# Side-chain swaps in a minibinder against a DUF7716 protein

The target is a DUF7716 domain-containing protein from Gammaproteobacteria.

Target sequence: MKGVLKEIIDQIESLEWDHFLYVARGELTLDSPVAVIEDDGVSETFEGMPYFLSVQDVQSIAENLHAQINNPGPSLILEAIKHYHANDAFIQVQG

Starting binder: QEEIERELYEELSRIAEILQIYLEEVGEPDPALEDLLQKIRGILELAPRDPEKRERRIRIGIREAMTKATVRQIVEDYLRRNQ

In silico complex, binder last:
Amino acid sequence: MKGVLKEIIDQIESLEWDHFLYVARGELTLDSPVAVIEDDGVSETFEGMPYFLSVQDVQSIAENLHAQINNPGPSLILEAIKHYHANDAFIQVQG
Amino acid sequence: QEEIERELYEELSRIAEILQIYLEEVGEPDPALEDLLQKIRGILELAPRDPEKRERRIRIGIREAMTKATVRQIVEDYLRRNQ
Repeated sequence: MKGVLKEIIDQIESLEWDHFLYVARGELTLDSPVAVIEDDGVSETFEGMPYFLSVQDVQSIAENLHAQINNPGPSLILEAIKHYHANDAFIQVQG
Repeated sequence: QEEIERELYEELSRIAEILQIYLEEVGEPDPALEDLLQKIRGILELAPRDPEKRERRIRIGIREAMTKATVRQIVEDYLRRNQ
């Protein structure tokens, strides 16, 4: 499956947990090109895009964020994803 | 390929053990690491009848854990202390 990150975020709960995101290099935005590929255990890139996070990771990030904020938008989910990727930790949102 | 699967299972099981020991030593909540550990244990407890499915799930668990810099550091520190 290929698209932009927003499309993946909008449908994250319907994606297979054991697939992986390969995301275009550069600043991560909702328009970043992304591929969701069944993990083969070895591929470091897909069509020039580096291995990023698993679907399972993003599902956990979203679940954690929904426990903190009612109906978080895709921009806030993106910030949670960026935080997790950089820190190996769930974002803390004070509300 | 049963021998390879057993080796992979033992590797994932060891990662889970090391993460558990770390969480107990730190004594502070780490929700992301606790979530990862729960997922790893779920893989170890599930035994799909299809050997290819079972091996693949184990490989995914190992890759998912070891791609995280924090996990690599925890495992490396443990192995260094206990060689």

All structures and binding effects here are computed estimates that only experiments could confirm.

## Design 1: T67W

The starting binder is the first reference. What happens when T67, in its third helix, becomes tryptophan?

Prediction: T67W comes out behind, and the reference stands. Both side chains rest against target Y51, and binder E64 even gains contacts with target F20 and Y51. The contacts do not explain the loss, though the bulky indole may be awkward to accommodate.

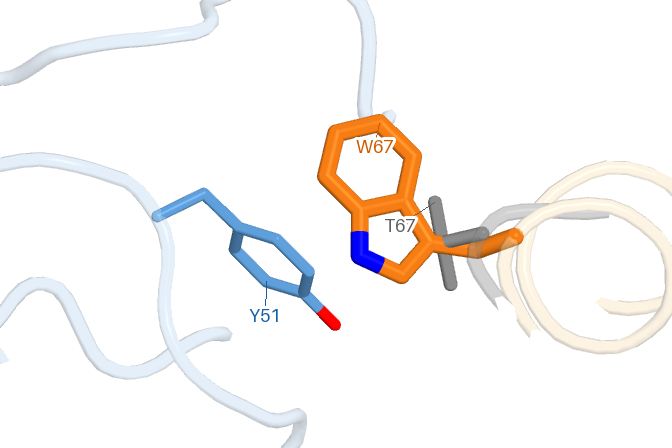
T67W beside target Y51, with the old side chain in gray, the new one in orange and the target in blue. Only one of the repeated predictions is pictured each time, with dashes for its possible hydrogen bonds; only those that persist from model to model count as bonds in the text.

## Design 2: D35I

How does the binder fare with isoleucine replacing D35 in its second helix?

Prediction: D35I is a poorer predicted binder and is dropped. Isoleucine still touches target F90 but cannot make the aspartate's hydrogen bond to target S60. Binder K39 loses its bond to S60 too, suggesting that this serine needs a polar partner.

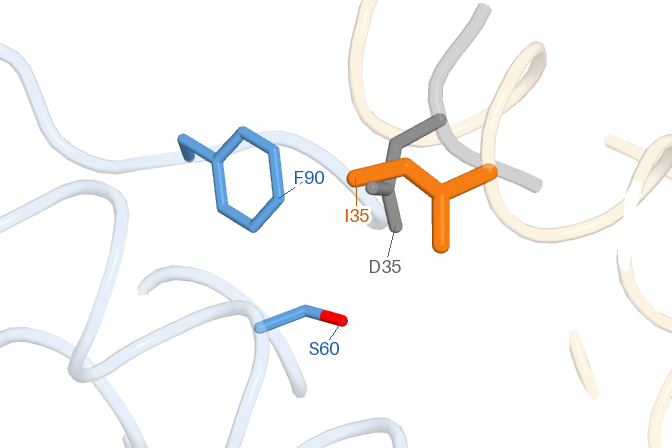
D35I with target S60 and F90.

## Design 3: K39R

Does it matter whether lysine or arginine supplies the positive charge at position 39 of the binder's second helix?

Prediction: K39R is predicted to boost binding greatly and becomes the reference. Lysine hydrogen-bonds to target S60 and the backbone of target Q56. Arginine gives up those bonds but stays against Q56, forming a salt bridge with target D57 and a hydrogen bond to target Y84. Its longer reach and broad guanidinium group probably make these new partners accessible.

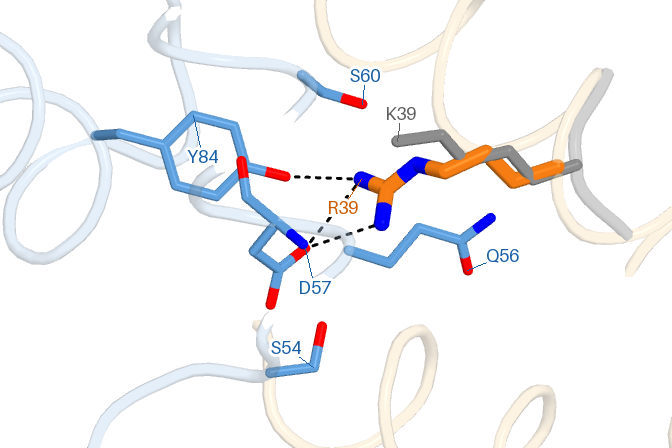
K39R among target S54, Q56, D57, S60 and Y84.

## Design 4: R57Y

What follows from swapping R57, in the binder's third helix, for tyrosine?

Prediction: With R57Y, predicted binding is improved, and the swap joins K39R in the reference. Both side chains lie against target W17, and binder L46 now meets that tryptophan as well. An aromatic ring plausibly makes a better neighbor for the indole than a flexible, charged chain.

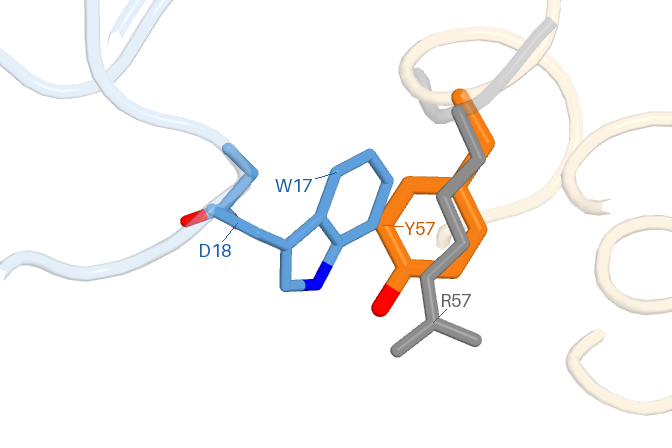
R57Y near target W17 and D18.

## Design 5: R63P+E64R

What if the binder's third helix takes proline at 63 and arginine at 64?

Prediction: R63P+E64R comes out far behind and is discarded. In the reference, R63 forms a salt bridge with target D39 and bonds to the backbone of target S43, while E64 hydrogen-bonds to target S54. The variant cannot be placed reliably, so its contacts are unknown. Proline cannot replace those arginine bonds and may distort the helix, but the two swaps' effects are not separated.

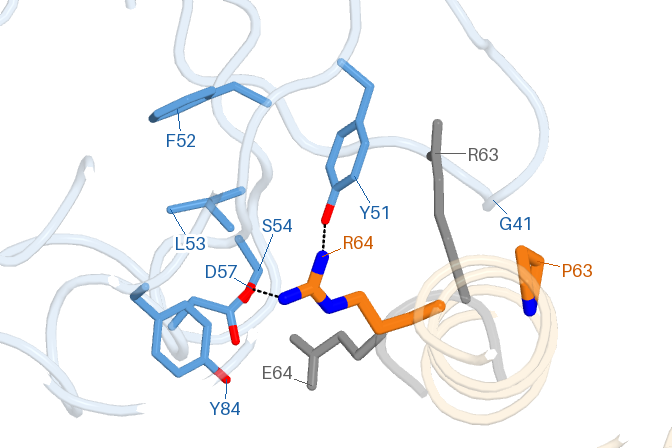
R63P+E64R, with target residues including G41, Y51, S54 and D57.

## Design 6: R56Y+K68N

How does the binder respond to tyrosine at 56 in its third helix and asparagine at 68 in the following loop?

Prediction: Predicted binding is sharply reduced for R56Y+K68N, so the reference stays. R56 had salt bridges with target D18 and E38, and K68 with target D57. The new side chains' positions are uncertain, but neither is charged. Removing positive charges that face an acidic surface is a likely cause, with each swap's share unknown.

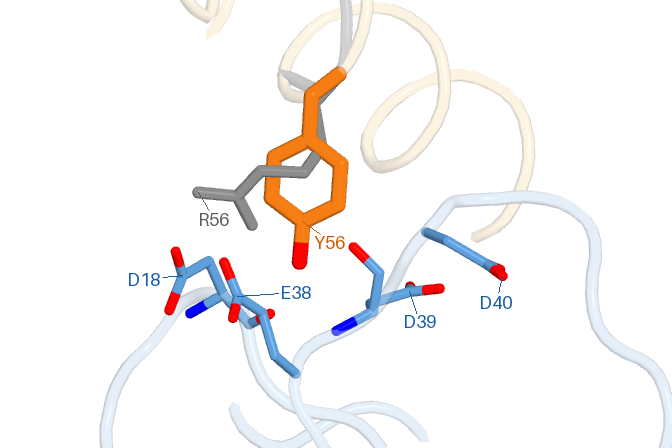
R56Y, with the variant laid onto the earlier design's pose, near target D18, E38, D39 and D40.

## Design 7: I60V+R63Q

What is the effect of two shorter side chains in the binder's third helix, valine at 60 and glutamine at 63?

Prediction: I60V+R63Q leaves predicted binding essentially unchanged and is not kept. Valine touches target W17, D18 and F20, where the reference's isoleucine touches D18. Glutamine retains target F20 but loses the arginine's other contacts, including the salt bridge with target D39. Either that bridge is worth little or the valine compensates.

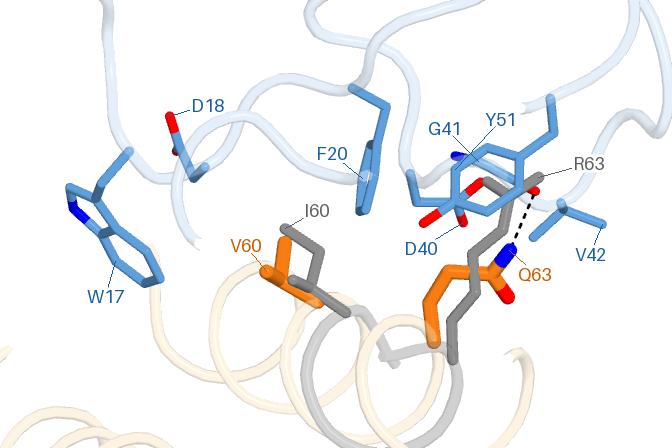
I60V+R63Q, with target residues including W17, D18, F20 and V42.

## Design 8: Y57K+I60K

Suppose binder positions 57 and 60 both become lysine. How does that compare with the reference?

Prediction: Y57K+I60K is a much poorer predicted binder and is set aside. Both lysines form salt bridges with target D18, and K57 still touches target W17. However, binder R56 loses its own bridge to D18, and binder L46 loses contact with W17. The lysines may compete for an already satisfied charge while eroding a hydrophobic patch.

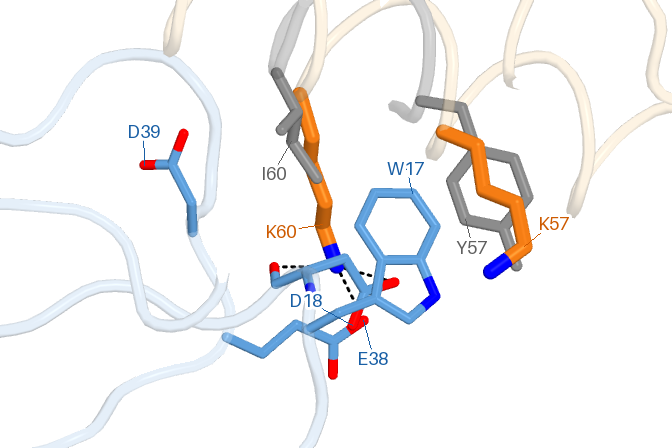
Y57K+I60K near target W17, D18, E38 and D39.

## Design 9: E64M+A69E

What comes of methionine at binder position 64 together with glutamate at 69, in the fourth helix?

Prediction: E64M+A69E comes out about level, and neither swap is carried forward. Methionine loses the hydrogen bond to target S54 but remains against S54 and Q56, while binder R39 gains a bond to target S60. Position 69 bonds to target D88 through its backbone, which may be why a different side chain is tolerated.

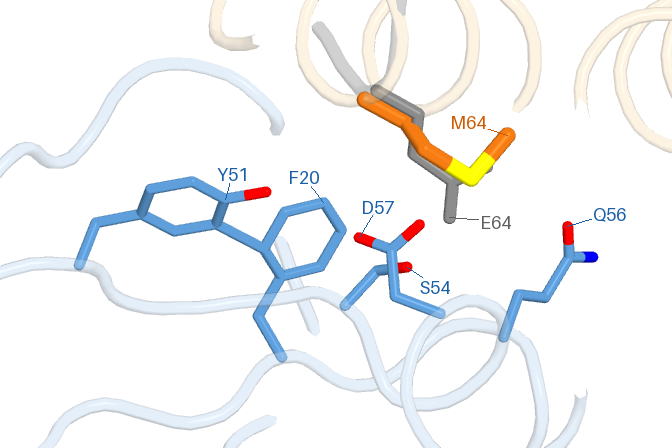
E64M among target F20, Y51, S54, Q56 and D57.

## Design 10: Q1S+I43L

Where does the binder stand with serine at its N-terminus and leucine at 43 in its second helix?

Prediction: Q1S+I43L comes out ahead and is the new reference. Position 1 makes no lasting contact with the target in either form. Leucine, like isoleucine, sits against target W17, and binder R39 gains a hydrogen bond to target S60. Leucine's different branching may fit the indole better, but neither swap is tested alone.

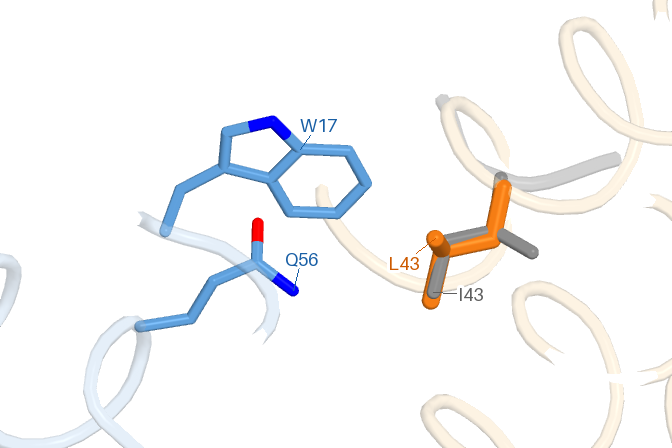
I43L with target W17 and Q56.

## Design 11: T67I

Isoleucine is branched like threonine but lacks its hydroxyl. How does it do at binder position 67?

Prediction: T67I is predicted to diminish binding, so threonine stays. Isoleucine reaches target F20 as well as Y51, but binder R39 loses its hydrogen bonds to target S60 and Y84, and binder I60 parts from target D18. As with tryptophan, extra bulk here may fit poorly despite the added contact.

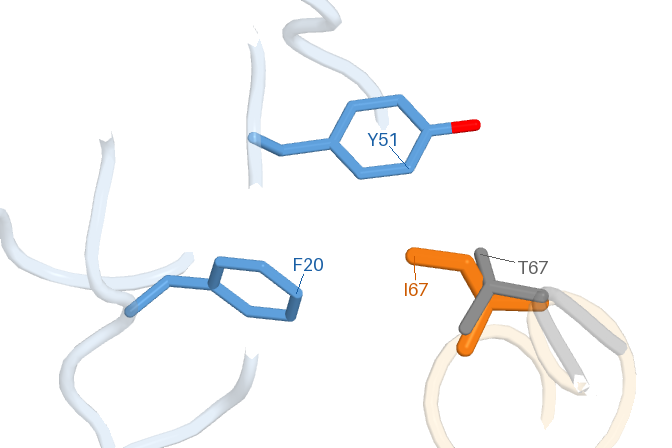
T67I beside target F20 and Y51.

## Design 12: D77E

What does lengthening D77 to glutamate do in the binder's fourth helix?

Prediction: Predicted binding is about the same with D77E, and the reference is retained. Neither side chain engages the target consistently, and the charge is conserved. Binder R56 gains a hydrogen bond to the backbone of target D39, with no evident benefit.

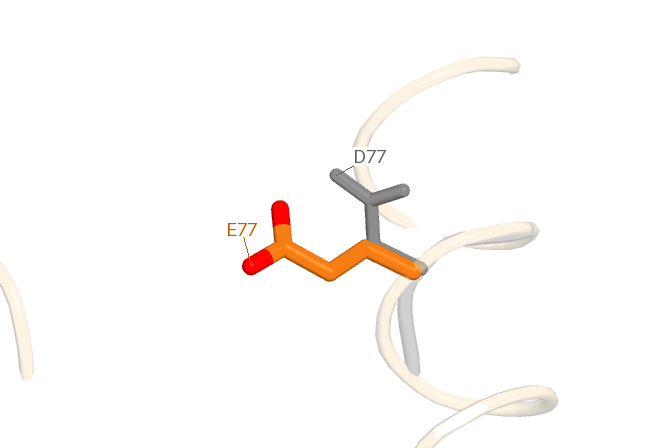
D77E, with no target residue close enough to be drawn.

## Design 13: L46I

How does exchanging L46 for its isomer isoleucine play out in the binder's second helix?

Prediction: L46I roughly ties with the reference and is not adopted. Either residue touches target W17, and no other contact changes. This position seems to accept both hydrophobic shapes.

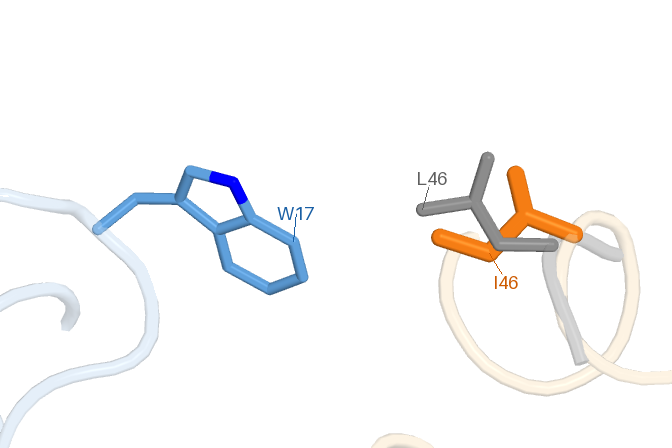
L46I next to target W17.

## Design 14: D35T

What happens when threonine, small and polar, replaces the binder's D35?

Prediction: Predicted binding is reduced by D35T, and aspartate remains. Threonine only grazes target S60 and F90, and binder R39 loses its hydrogen bonds to target S60 and Y84. Both replacements tried at 35 forfeit the aspartate's bond to S60, which suggests that the carboxylate matters and polarity alone is insufficient.

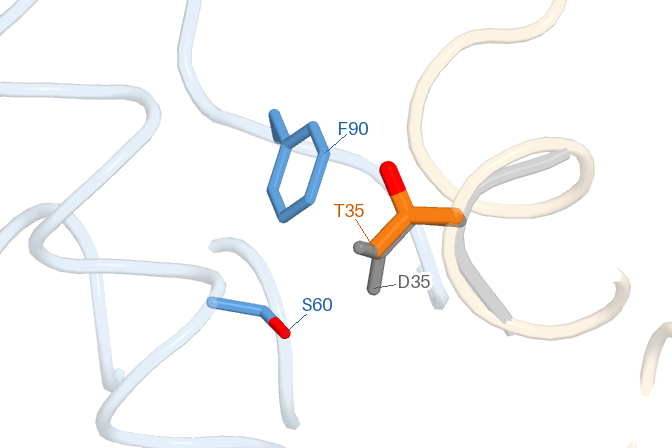
D35T with target S60 and F90.

## Design 15: A32D+T67S

What results from pairing aspartate at 32, in the binder's second helix, with serine at 67?

Prediction: A32D+T67S falls far behind in the prediction and is dropped. Aspartate keeps alanine's contacts with target A89 and F90 and adds a hydrogen bond to the F90 backbone, but binder P31 loses touch with F90. Serine, lacking threonine's methyl group, scarcely reaches target Y51. A charge in a nonpolar patch and looser packing at 67 could each contribute.

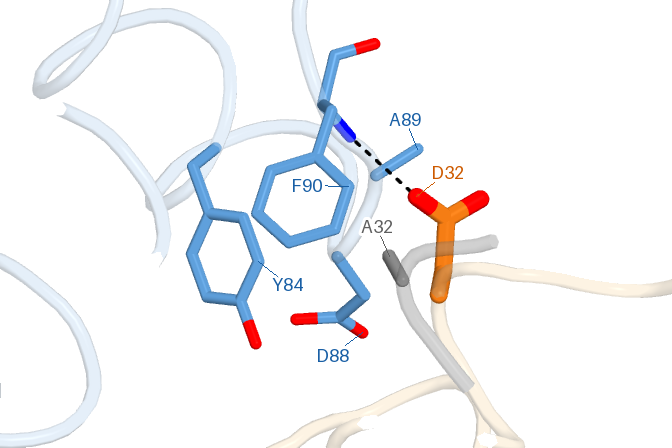
A32D near target Y84, D88, A89 and F90.

## Design 16: R39Q

How does neutral glutamine compare with arginine at binder position 39?

Prediction: R39Q is a poorer predicted binder, so arginine is kept. Glutamine preserves the contact with target Q56 and the hydrogen bond to target S60, but loses the links to target D57 and Y84. Lysine lacks those same links, supporting the inference that they give arginine its advantage.

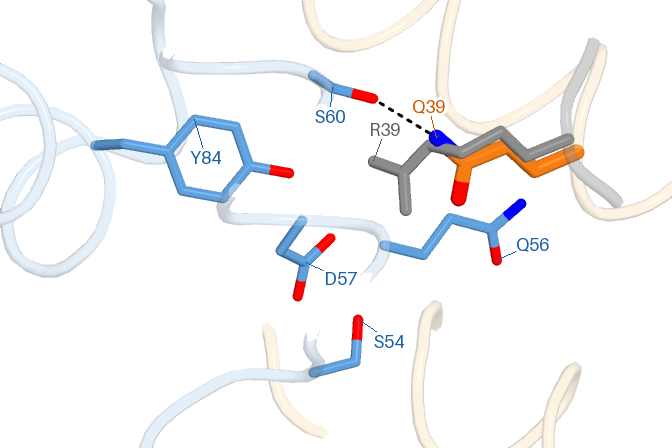
R39Q among target S54, Q56, D57, S60 and Y84.

## Design 17: A32L+E64R

What if the binder carries leucine at 32 and arginine at 64?

Prediction: A32L+E64R comes out behind, leaving the reference in place. Leucine adds contacts with target Y84 and D88. Arginine trades glutamate's hydrogen bond to target S54 for a salt bridge with target D39 and bonds to the backbone of target W17 and H19. Meanwhile, binder D35 leaves target F90, and binder R39 loses its bonds to target S60 and Y84. These losses may outweigh the gains, though neither swap can be blamed individually.

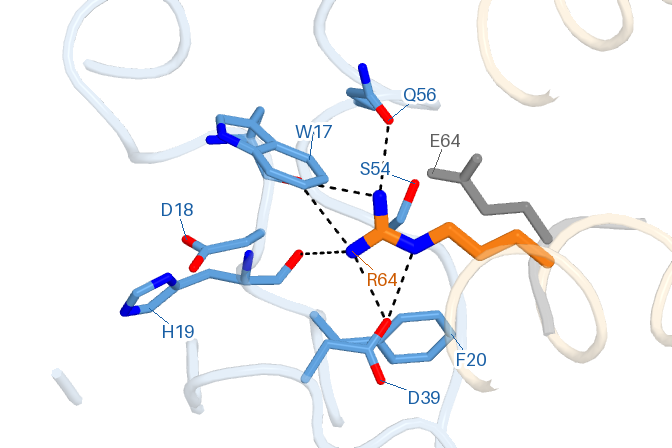
E64R, with target residues including W17, H19, D39, S54 and Q56.

## The final reference: Q1S+K39R+I43L+R57Y

Design 10 is the best overall and a far better predicted binder than the start, with a confidently modelled interface.

Final binder: SEEIERELYEELSRIAEILQIYLEEVGEPDPALEDLLQRIRGLLELAPRDPEKRERYIRIGIREAMTKATVRQIVEDYLRRNQ

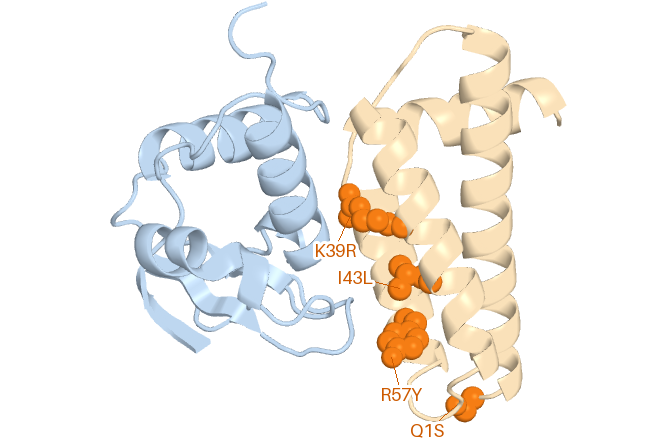
The whole final complex, with the target in pale blue, the binder in pale orange and the side chains that differ from the start as orange spheres.

## What this target wants from a binder

The predictions most clearly favor arginine at binder position 39, where it reaches target D57, S60 and Y84, supported by aspartate at 35 to bond with S60. Around target W17 they favor hydrophobic and aromatic binder residues: tyrosine at 57, leucine or isoleucine at 46, and probably leucine at 43. Threonine suits position 67, against target Y51, better than the larger residues tried.

Evidence from paired swaps is less direct, but favors keeping the binder's small A32 beside target F90, a nonpolar residue at 60, and positive charges at 56 and 68 opposite the target's acidic residues. Glutamine at 63, methionine at 64 and glutamate at 69 are tolerated in the combinations tried.

The predictions argue against proline at binder position 63, lysines crowded together at 57 and 60, and extra bulk that disturbs the bonds of binder R39. Several poorer predicted binders gain contacts, so each new interaction has to be weighed against those it displaces.